A binder for this site on the PDC sensor domain-containing protein from Brevibacillus faces a mixed chemical problem. Acidic and basic side chains lie among aromatic rings, aliphatic groups and exposed backbone, and a single binding surface has to complement them all.

The target sequence is: MITSPPELLQSISQAWMEETDELEAVWLNQTNGDFLHSLPPAGIINAKRRPWFAGALQDELYISAPYVSAITKRPCVTISILLKDSDGTPQGILGTDIRCHMI

The starting binder is a nanobody (VHH): QVQLVESGGGLVQAGGSLRLSCAASGFTATVWRMEWYRQAPGKEREGVASIKRVGHGTRYADSVKGRFTISRDNAKNTVYLQMNSLKPEDTAVYYCNVEEKEPGEPSNYYWGQGTQVTVSA

The two are predicted to dock like this:
Amino acid sequence: MITSPPELLQSISQAWMEETDELEAVWLNQTNGDFLHSLPPAGIINAKRRPWFAGALQDELYISAPYVSAITKRPCVTISILLKDSDGTPQGILGTDIRCHMI
Amino acid sequence: QVQLVESGGGLVQAGGSLRLSCAASGFTATVWRMEWYRQAPGKEREGVASIKRVGHGTRYADSVKGRFTISRDNAKNTVYLQMNSLKPEDTAVYYCNVEEKEPGEPSNYYWGQGTQVTVSA
Repeated sequence: MITSPPELLQSISQAWMEETDELEAVWLNQTNGDFLHSLPPAGIINAKRRPWFAGALQDELYISAPYVSAITKRPCVTISILLKDSDGTPQGILGTDIRCHMI
Repeated sequence: QVQLVESGGGLVQAGGSLRLSCAASGFTATVWRMEWYRQAPGKEREGVASIKRVGHGTRYADSVKGRFTISRDNAKNTVYLQMNSLKPEDTAVYYCNVEEKEPGEPSNYYWGQGTQVTVSA
């Protein structure tokens, strides 16, 4: 169970966004699929049925196939990882969307 | 319905300034990244400037650094391009591009119809 203060999660995600222009989204789920934090905000409450959530829970690392907008032609991927405590107990899922090719 | 309304183009003498605007509306997810592109006759469309909704995420083409400034008003979902010290080679149709982002999903991208900028010697 992740218990970080909301303002700390916002600070870390915002700093990461500022540091990495290719980062298009970063988010954190509890192991039950509930969103704890998301930048940009998520339009769903629970991600249990999403491939990136289930894949990270099952395999600890999920990497989507690259997808390319027909209009922009820029490749993007979703990467998520299982977060574990020091005992190896699942604590949550960290997800990111990465876009290649900037201006 | 998603709408992009561009404005601010025109004819200006070299050394002059113009300010482009693109007002975006009708989105259901976050308007995350807003960009300006341009296309001169006979050339491929090229990126000019980019801005993310949060952070320092502004980027510029080398040819416009120090002369152009991108900014956005998130309350209005409007992106601006302040173009100073304009040169004849800046003559082009300028397009805004808007990225709609839902975490974990492919982005949607929308293009404006373009606004002409003409810089005379």

All structures and effects described here come from a structure prediction model, not from measurement, and real binding may differ. Numbering runs sequentially along each chain rather than by an antibody scheme. Each round mutates the working design, the best one so far, and is judged against it.

## Round 1: G104->N

Binder G104, in the CDR3 loop, hydrogen-bonds through its backbone to target D97. Does G104->N bring stronger predicted binding than the starting design has?

Result: No, predicted binding weakens greatly. The nanobody can no longer be placed reliably, perhaps because the loop needs glycine's small size or flexibility.

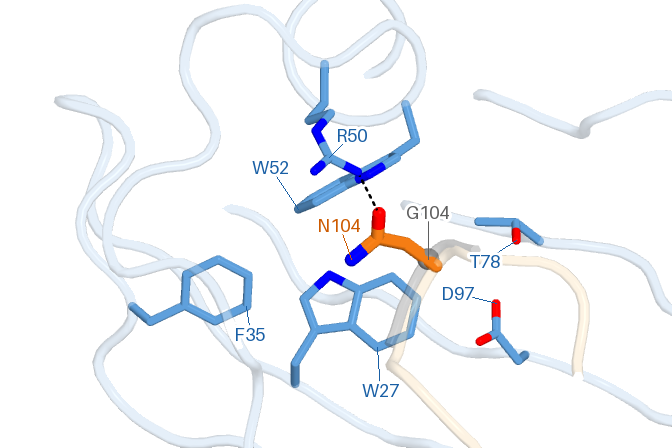
G104->N, with the old residue gray and the new orange, beside target W27, F35, R50, W52, T78 and D97 in blue. Throughout, dashed lines are the polar contacts of just the one model drawn; the text goes by what most predictions agree on, which may be fewer bonds.

## Round 2: G104->R

G104->R puts a long, positive side chain at the binder position whose backbone bonds to target D97. Is it harmful or helpful to the complex?

Result: Very harmful, by prediction. No dependable bound arrangement emerges. Arginine may be hard to accommodate near the target's aromatic rings.

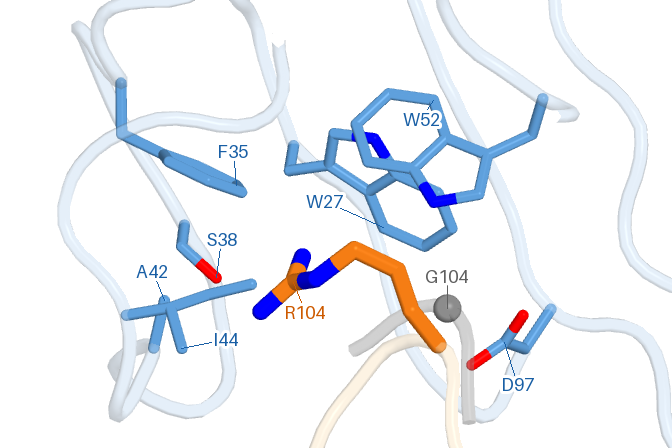
G104->R near target W27, F35, I44, W52 and D97.

## Round 3: G104->I

G104->I replaces the same binder glycine, the partner of target D97, with a branched, nonpolar residue. Is it harmful or helpful?

Result: Harmful, the model suggests, so glycine stays. Isoleucine keeps the backbone bond, adds another to target Y67 and touches target W27 and W52. These contacts may only partly repay the cost of losing glycine.

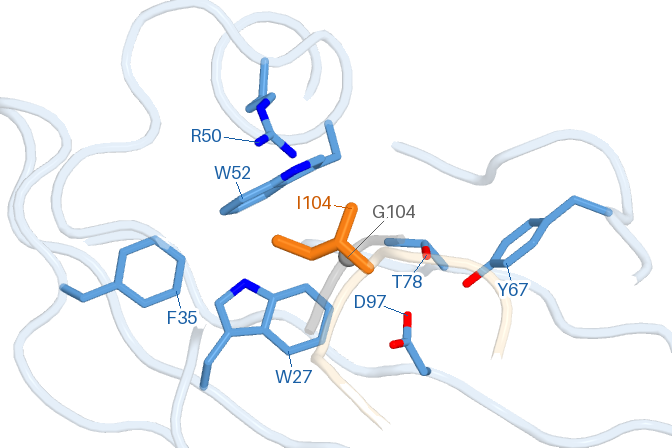
G104->I among target W27, W52, Y67 and D97.

## Round 4: E99->W

Binder E99, in CDR3, lies close to another negative charge, target E24. Does E99->W strengthen predicted binding?

Result: Yes, stronger binding is predicted, and W99 joins the working design. The tryptophan rests against target E24, while binder E35 and R59 gain contact with target I103. Relief of charge repulsion probably matters, though the added packing may contribute.

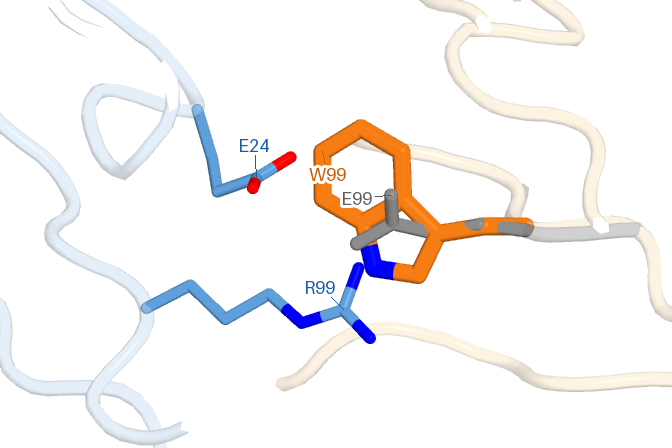
Binder E99->W beside target E24 and R99.

## Round 5: G55->A

Binder G55, in CDR2, only grazes target E18. Is G55->A harmful or helpful to the complex?

Result: Neither; it is predicted to be roughly neutral and is not kept. The alanine's backbone bonds to target E18, and binder V54 and H56 also meet that residue. V54 leaves target Q14, so gains and losses may cancel.

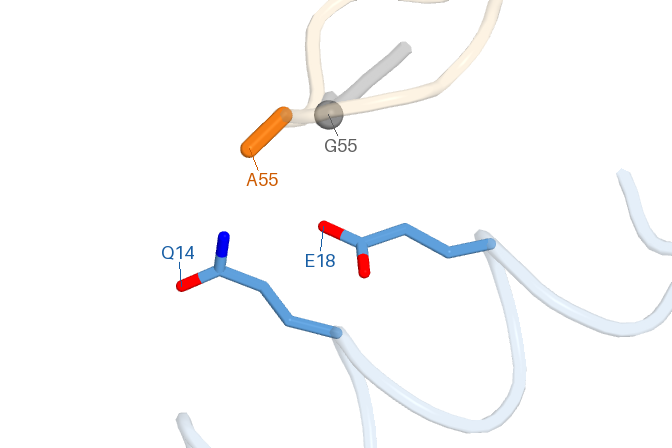
G55->A beside target Q14 and E18.

## Round 6: W99->E and K101->Y

Binder W99 rests on target E24. Binder K101 lies against target A25 and P40 and forms a salt bridge with target D97. Is W99->E with K101->Y harmful or helpful?

Result: Very harmful, to judge by the model, which finds no convincing placement. Restoring a repulsion while removing a salt bridge is a plausible cause, but the tyrosine's share is unknown.

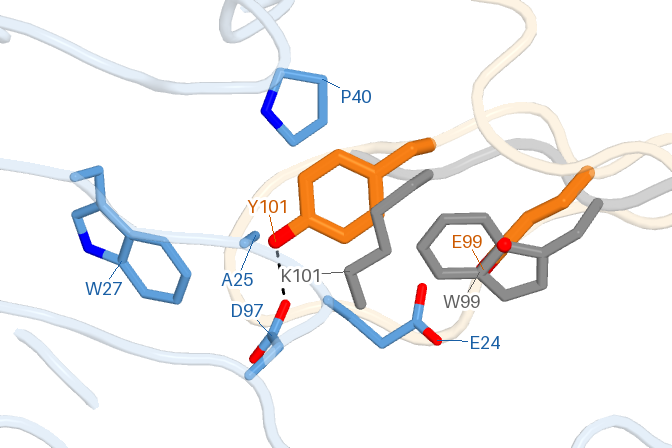
W99->E and K101->Y with target E24, A25, W27, P40 and D97.

## Round 7: A49->L and P103->V

Binder framework residue A49 scarcely reaches target I103, while binder P103 nestles among target A25, W27, P40, P41 and A42. Do A49->L and P103->V strengthen predicted binding?

Result: No, predicted binding weakens. The leucine makes no steady target contact, the valine trades target P41 for F35, and binder R59 loses its salt bridge to target D21. This round alone cannot divide the blame.

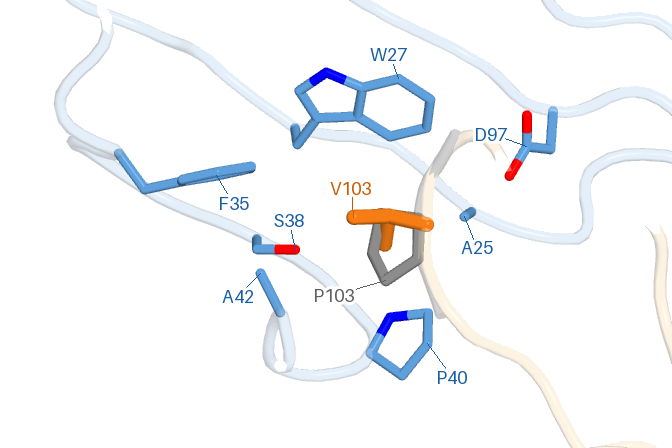
P103->V among target A25, W27, F35, P40 and A42.

## Round 8: K52->F and G104->W

Binder K52, in CDR2, hydrogen-bonds to the backbone of target M17, T20, D21 and L23, and binder G104 bonds to target D97. Are K52->F and G104->W together harmful or helpful to the complex?

Result: Harmful, by prediction. The phenylalanine touches target M17 and E18, and the tryptophan packs widely, including on target W27, F35 and W52. Yet the lysine's hydrogen bonds vanish, as do those from binder W32 and R33 to the target backbone. The extra packing seems not to cover the losses.

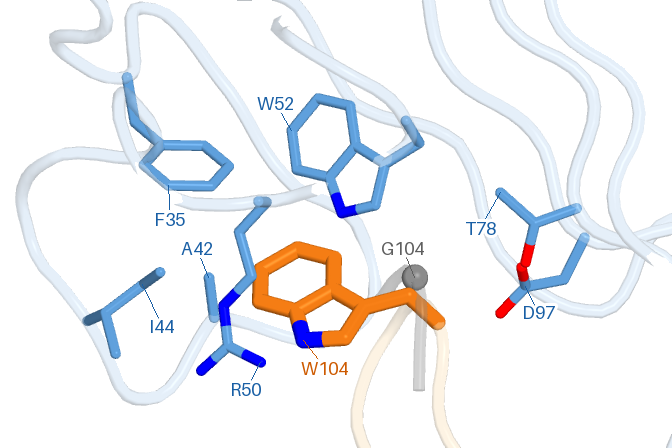
G104->W among target F35, A42, I44, R50, W52 and D97.

## Round 9: V48->M

Binder framework residue V48 makes only glancing contact with target I103. Is V48->M harmful or helpful?

Result: Neither, the model suggests, and valine stays. Methionine's contact is just as faint, so the position is probably too peripheral for this swap to matter.

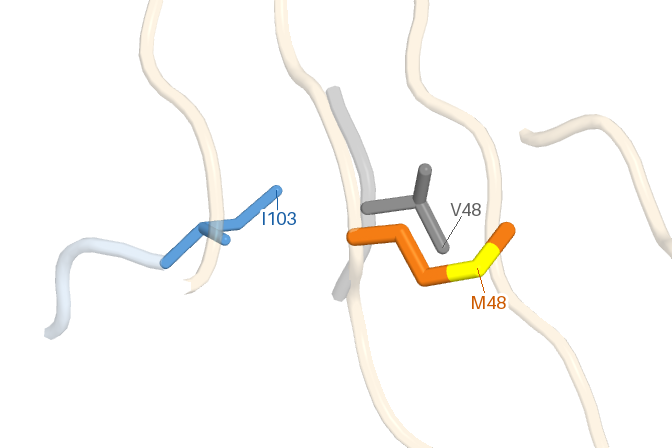
V48->M beside target I103.

## Round 10: P103->L

Binder P103 fits against target A25, W27 and the loop from P40 to A42. Does P103->L bring stronger predicted binding?

Result: No, predicted binding is much weaker. Leucine reaches target F35 but loses A25 and P41, and binder E102 comes away from target A42 and G43. A bulkier residue without proline's ring may distort this stretch of CDR3.

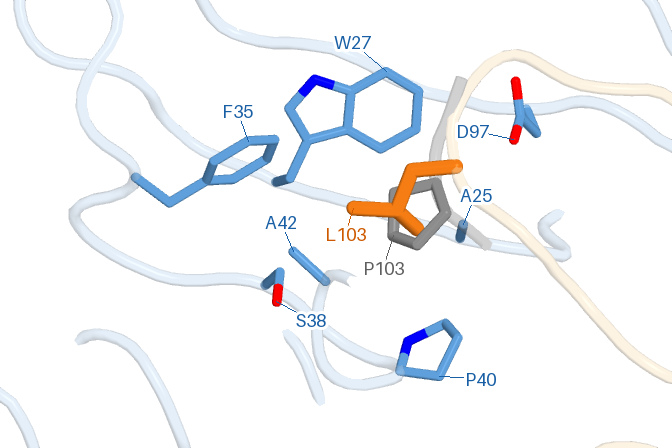
P103->L among target A25, W27, F35, P40 and A42.

## Round 11: P103->K and E105->R

Binder P103 occupies the nonpolar patch around target W27, and binder E105 forms a salt bridge with target R50. Are P103->K and E105->R together harmful or helpful to the complex?

Result: Very harmful in the prediction, which yields no trustworthy complex. A charge in the nonpolar patch and an arginine facing an arginine could each be responsible.

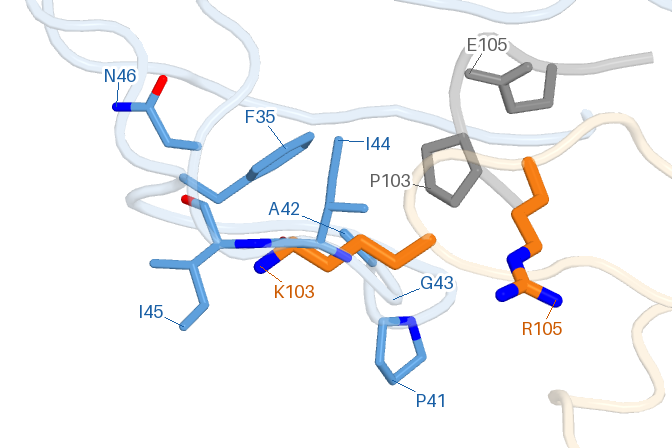
P103->K and E105->R, laid onto the working design's pose, near target F35 and P41 through N46.

## Round 12: P103->T and Y109->N

In the binder's CDR3, P103 contacts target A25, W27 and P40 through A42, while Y109 lies on target T72 and R74. Is P103->T with Y109->N harmful or helpful?

Result: Very harmful, according to the model. The threonine hydrogen-bonds to target S38 and the P40 backbone, but binder E102 loses target A42 and G43, and the asparagine retains only target T72. New polar bonds apparently fail to replace the original fit.

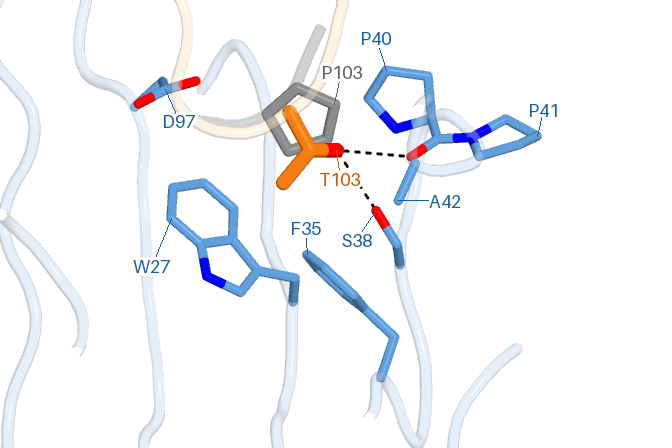
P103->T among target W27, F35, S38, P40 and A42.

## Round 13: P103->V

Binder P103, seated on target A25, W27 and P40 through A42, now becomes valine with no accompanying mutation. Does P103->V strengthen predicted binding?

Result: No, predicted binding weakens. Valine again exchanges target P41 for F35, and binder E102 loses its packing on target A42. This mutation could therefore account for round 7 without A49->L.

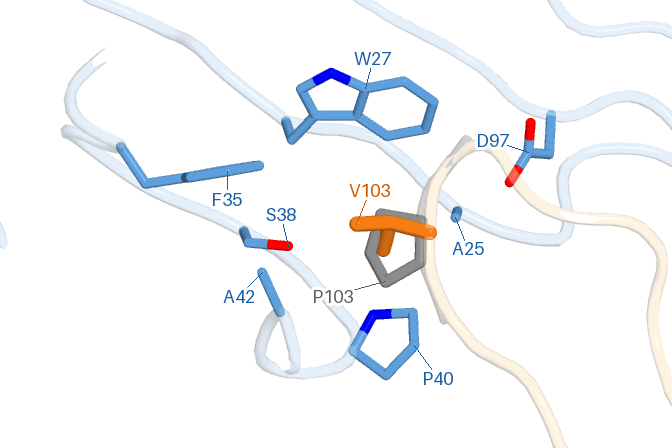
P103->V with target A25, W27, F35, S38, P40 and A42.

## Round 14: Y109->H

Binder Y109 leans on target T72 and R74. Is Y109->H harmful or helpful to the complex?

Result: Harmful, by prediction. Histidine gives up both contacts and touches target I71 instead. Its smaller, more polar ring probably covers this target loop less well.

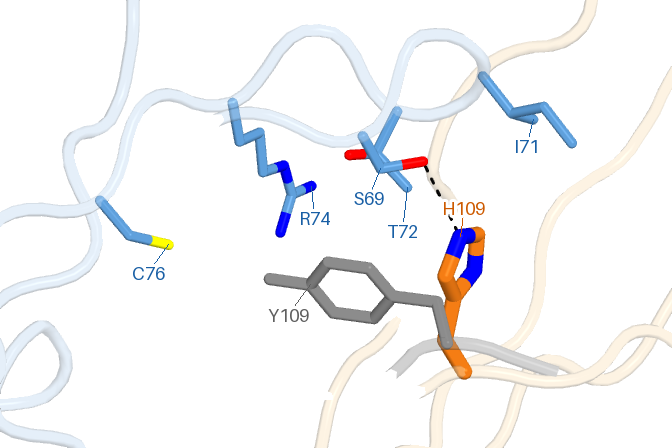
Y109->H beside target S69, I71, T72, R74 and C76.

## Round 15: V54->I and K101->S

Binder V54, in CDR2, touches target Q14 and L39. Binder K101 lies along target A25 and P40 and pairs with target D97. Is V54->I with K101->S harmful or helpful?

Result: Very harmful, the model indicates. The isoleucine packs against target Q14, M17 and E18, but the serine hardly reaches the target. Losing lysine's salt bridge and packing is the likelier cause, although neither mutation is tested alone.

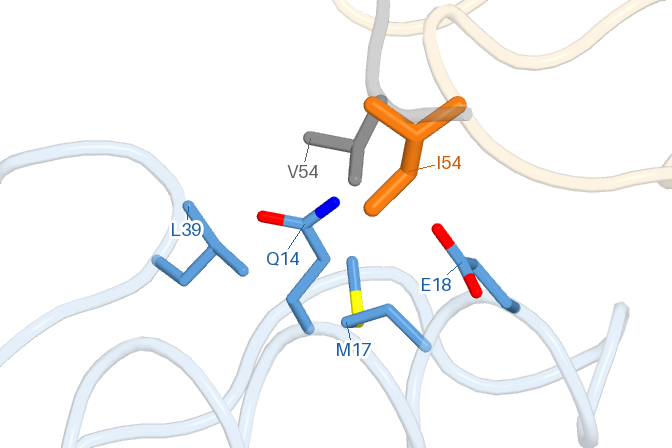
V54->I beside target Q14, M17, E18 and L39.

## Round 16: P103->A

P103->A trims the binder proline that touches target A25, W27 and P40 through A42 to a methyl side chain. Does stronger predicted binding follow?

Result: No, predicted binding falls sharply. Alanine keeps only target W27 and A42, and binder E102 loses its hydrogen bond to target G43. Since smaller and larger replacements both fare worse, proline's shape and rigidity probably matter.

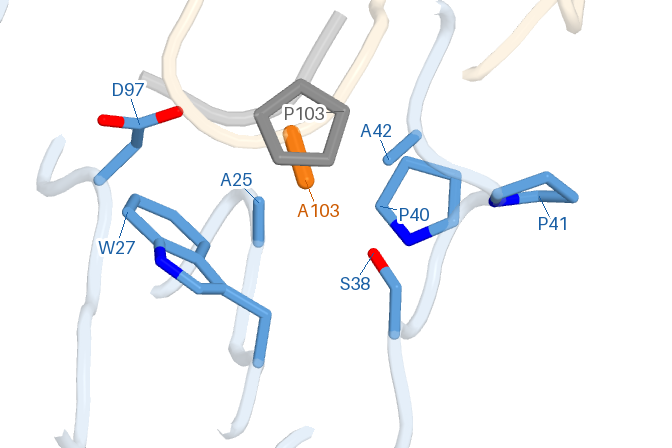
P103->A among target A25, W27, P40, P41 and A42.

## Round 17: G104->N

Binder G104 still bonds through its backbone to target D97, now in a working design that carries W99. Is G104->N harmful or helpful to this complex?

Result: Very harmful, by prediction, with no reliable placement, as in round 1. The mutation at binder position 99 apparently does not ease the loop's preference for glycine.

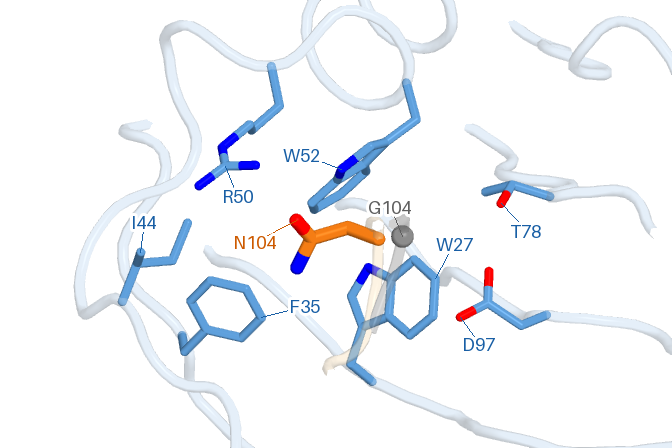
G104->N near target W27, F35, I44, R50, W52 and D97.

## Round 18: S50->T and W99->N

Binder S50, in CDR2, just brushes target I103, and binder W99 rests on target E24. Is S50->T with W99->N harmful or helpful?

Result: Helpful, the model suggests, and both mutations are kept. The threonine packs against target I103, and the asparagine hydrogen-bonds to target E24. Binder V54 and H56 engage target E18, although binder R59 loses its salt bridge to target D21. An added methyl group and a neutral hydrogen-bond donor both plausibly suit their neighbours, but neither can be credited alone.

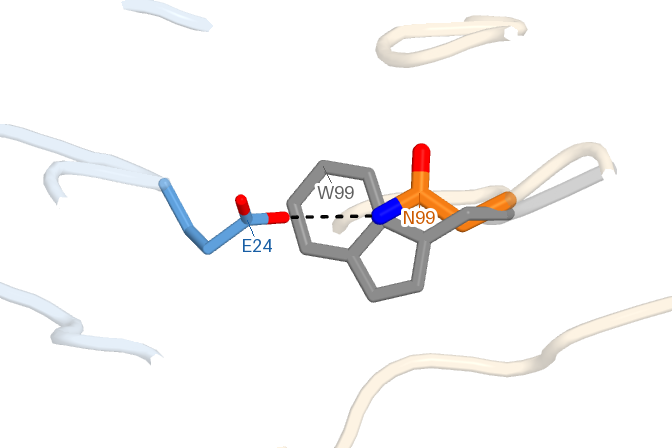
W99->N beside target E24.

## What this target wants

The best design is that of round 18, which differs from the start by S50->T and E99->N and is predicted to be far better.

Its sequence is: QVQLVESGGGLVQAGGSLRLSCAASGFTATVWRMEWYRQAPGKEREGVATIKRVGHGTRYADSVKGRFTISRDNAKNTVYLQMNSLKPEDTAVYYCNVNEKEPGEPSNYYWGQGTQVTVSA

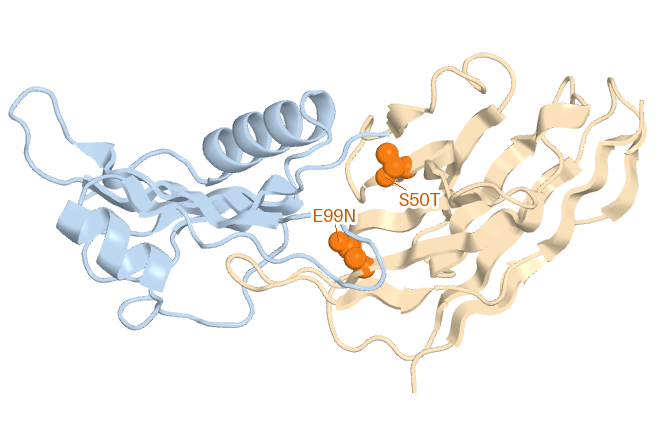
The whole final complex, with the target pale blue, the binder pale orange and the side chains that differ from the start as orange spheres.

The predictions favor a precisely shaped CDR3. Binder K101 supplies a long, positive side chain for target D97, P103 fits its ring against target A25, W27 and P40 through A42, and G104 offers a backbone bond to target D97 without the bulk of a side chain. Binder E105 pairs with target R50, and tyrosine does better than histidine at binder position 109. The evidence for K101 and E105 comes only from paired mutations.

Opposite target E24, the predictions favor an uncharged residue at binder position 99, with the best result from asparagine combined with threonine at binder position 50. They also support keeping binder K52 as a donor to the target backbone, though it too is changed only in a pair. Binder W32, R33, E35, Y37 and W111 add packing and polar contacts but are untested.

The changes to avoid, on these predictions, are placing an acid beside target E24, replacing binder P103 or G104, and trading established salt bridges or backbone hydrogen bonds for bulk. Several variants gain contacts and still fare worse, so each new contact has to be weighed against what it displaces.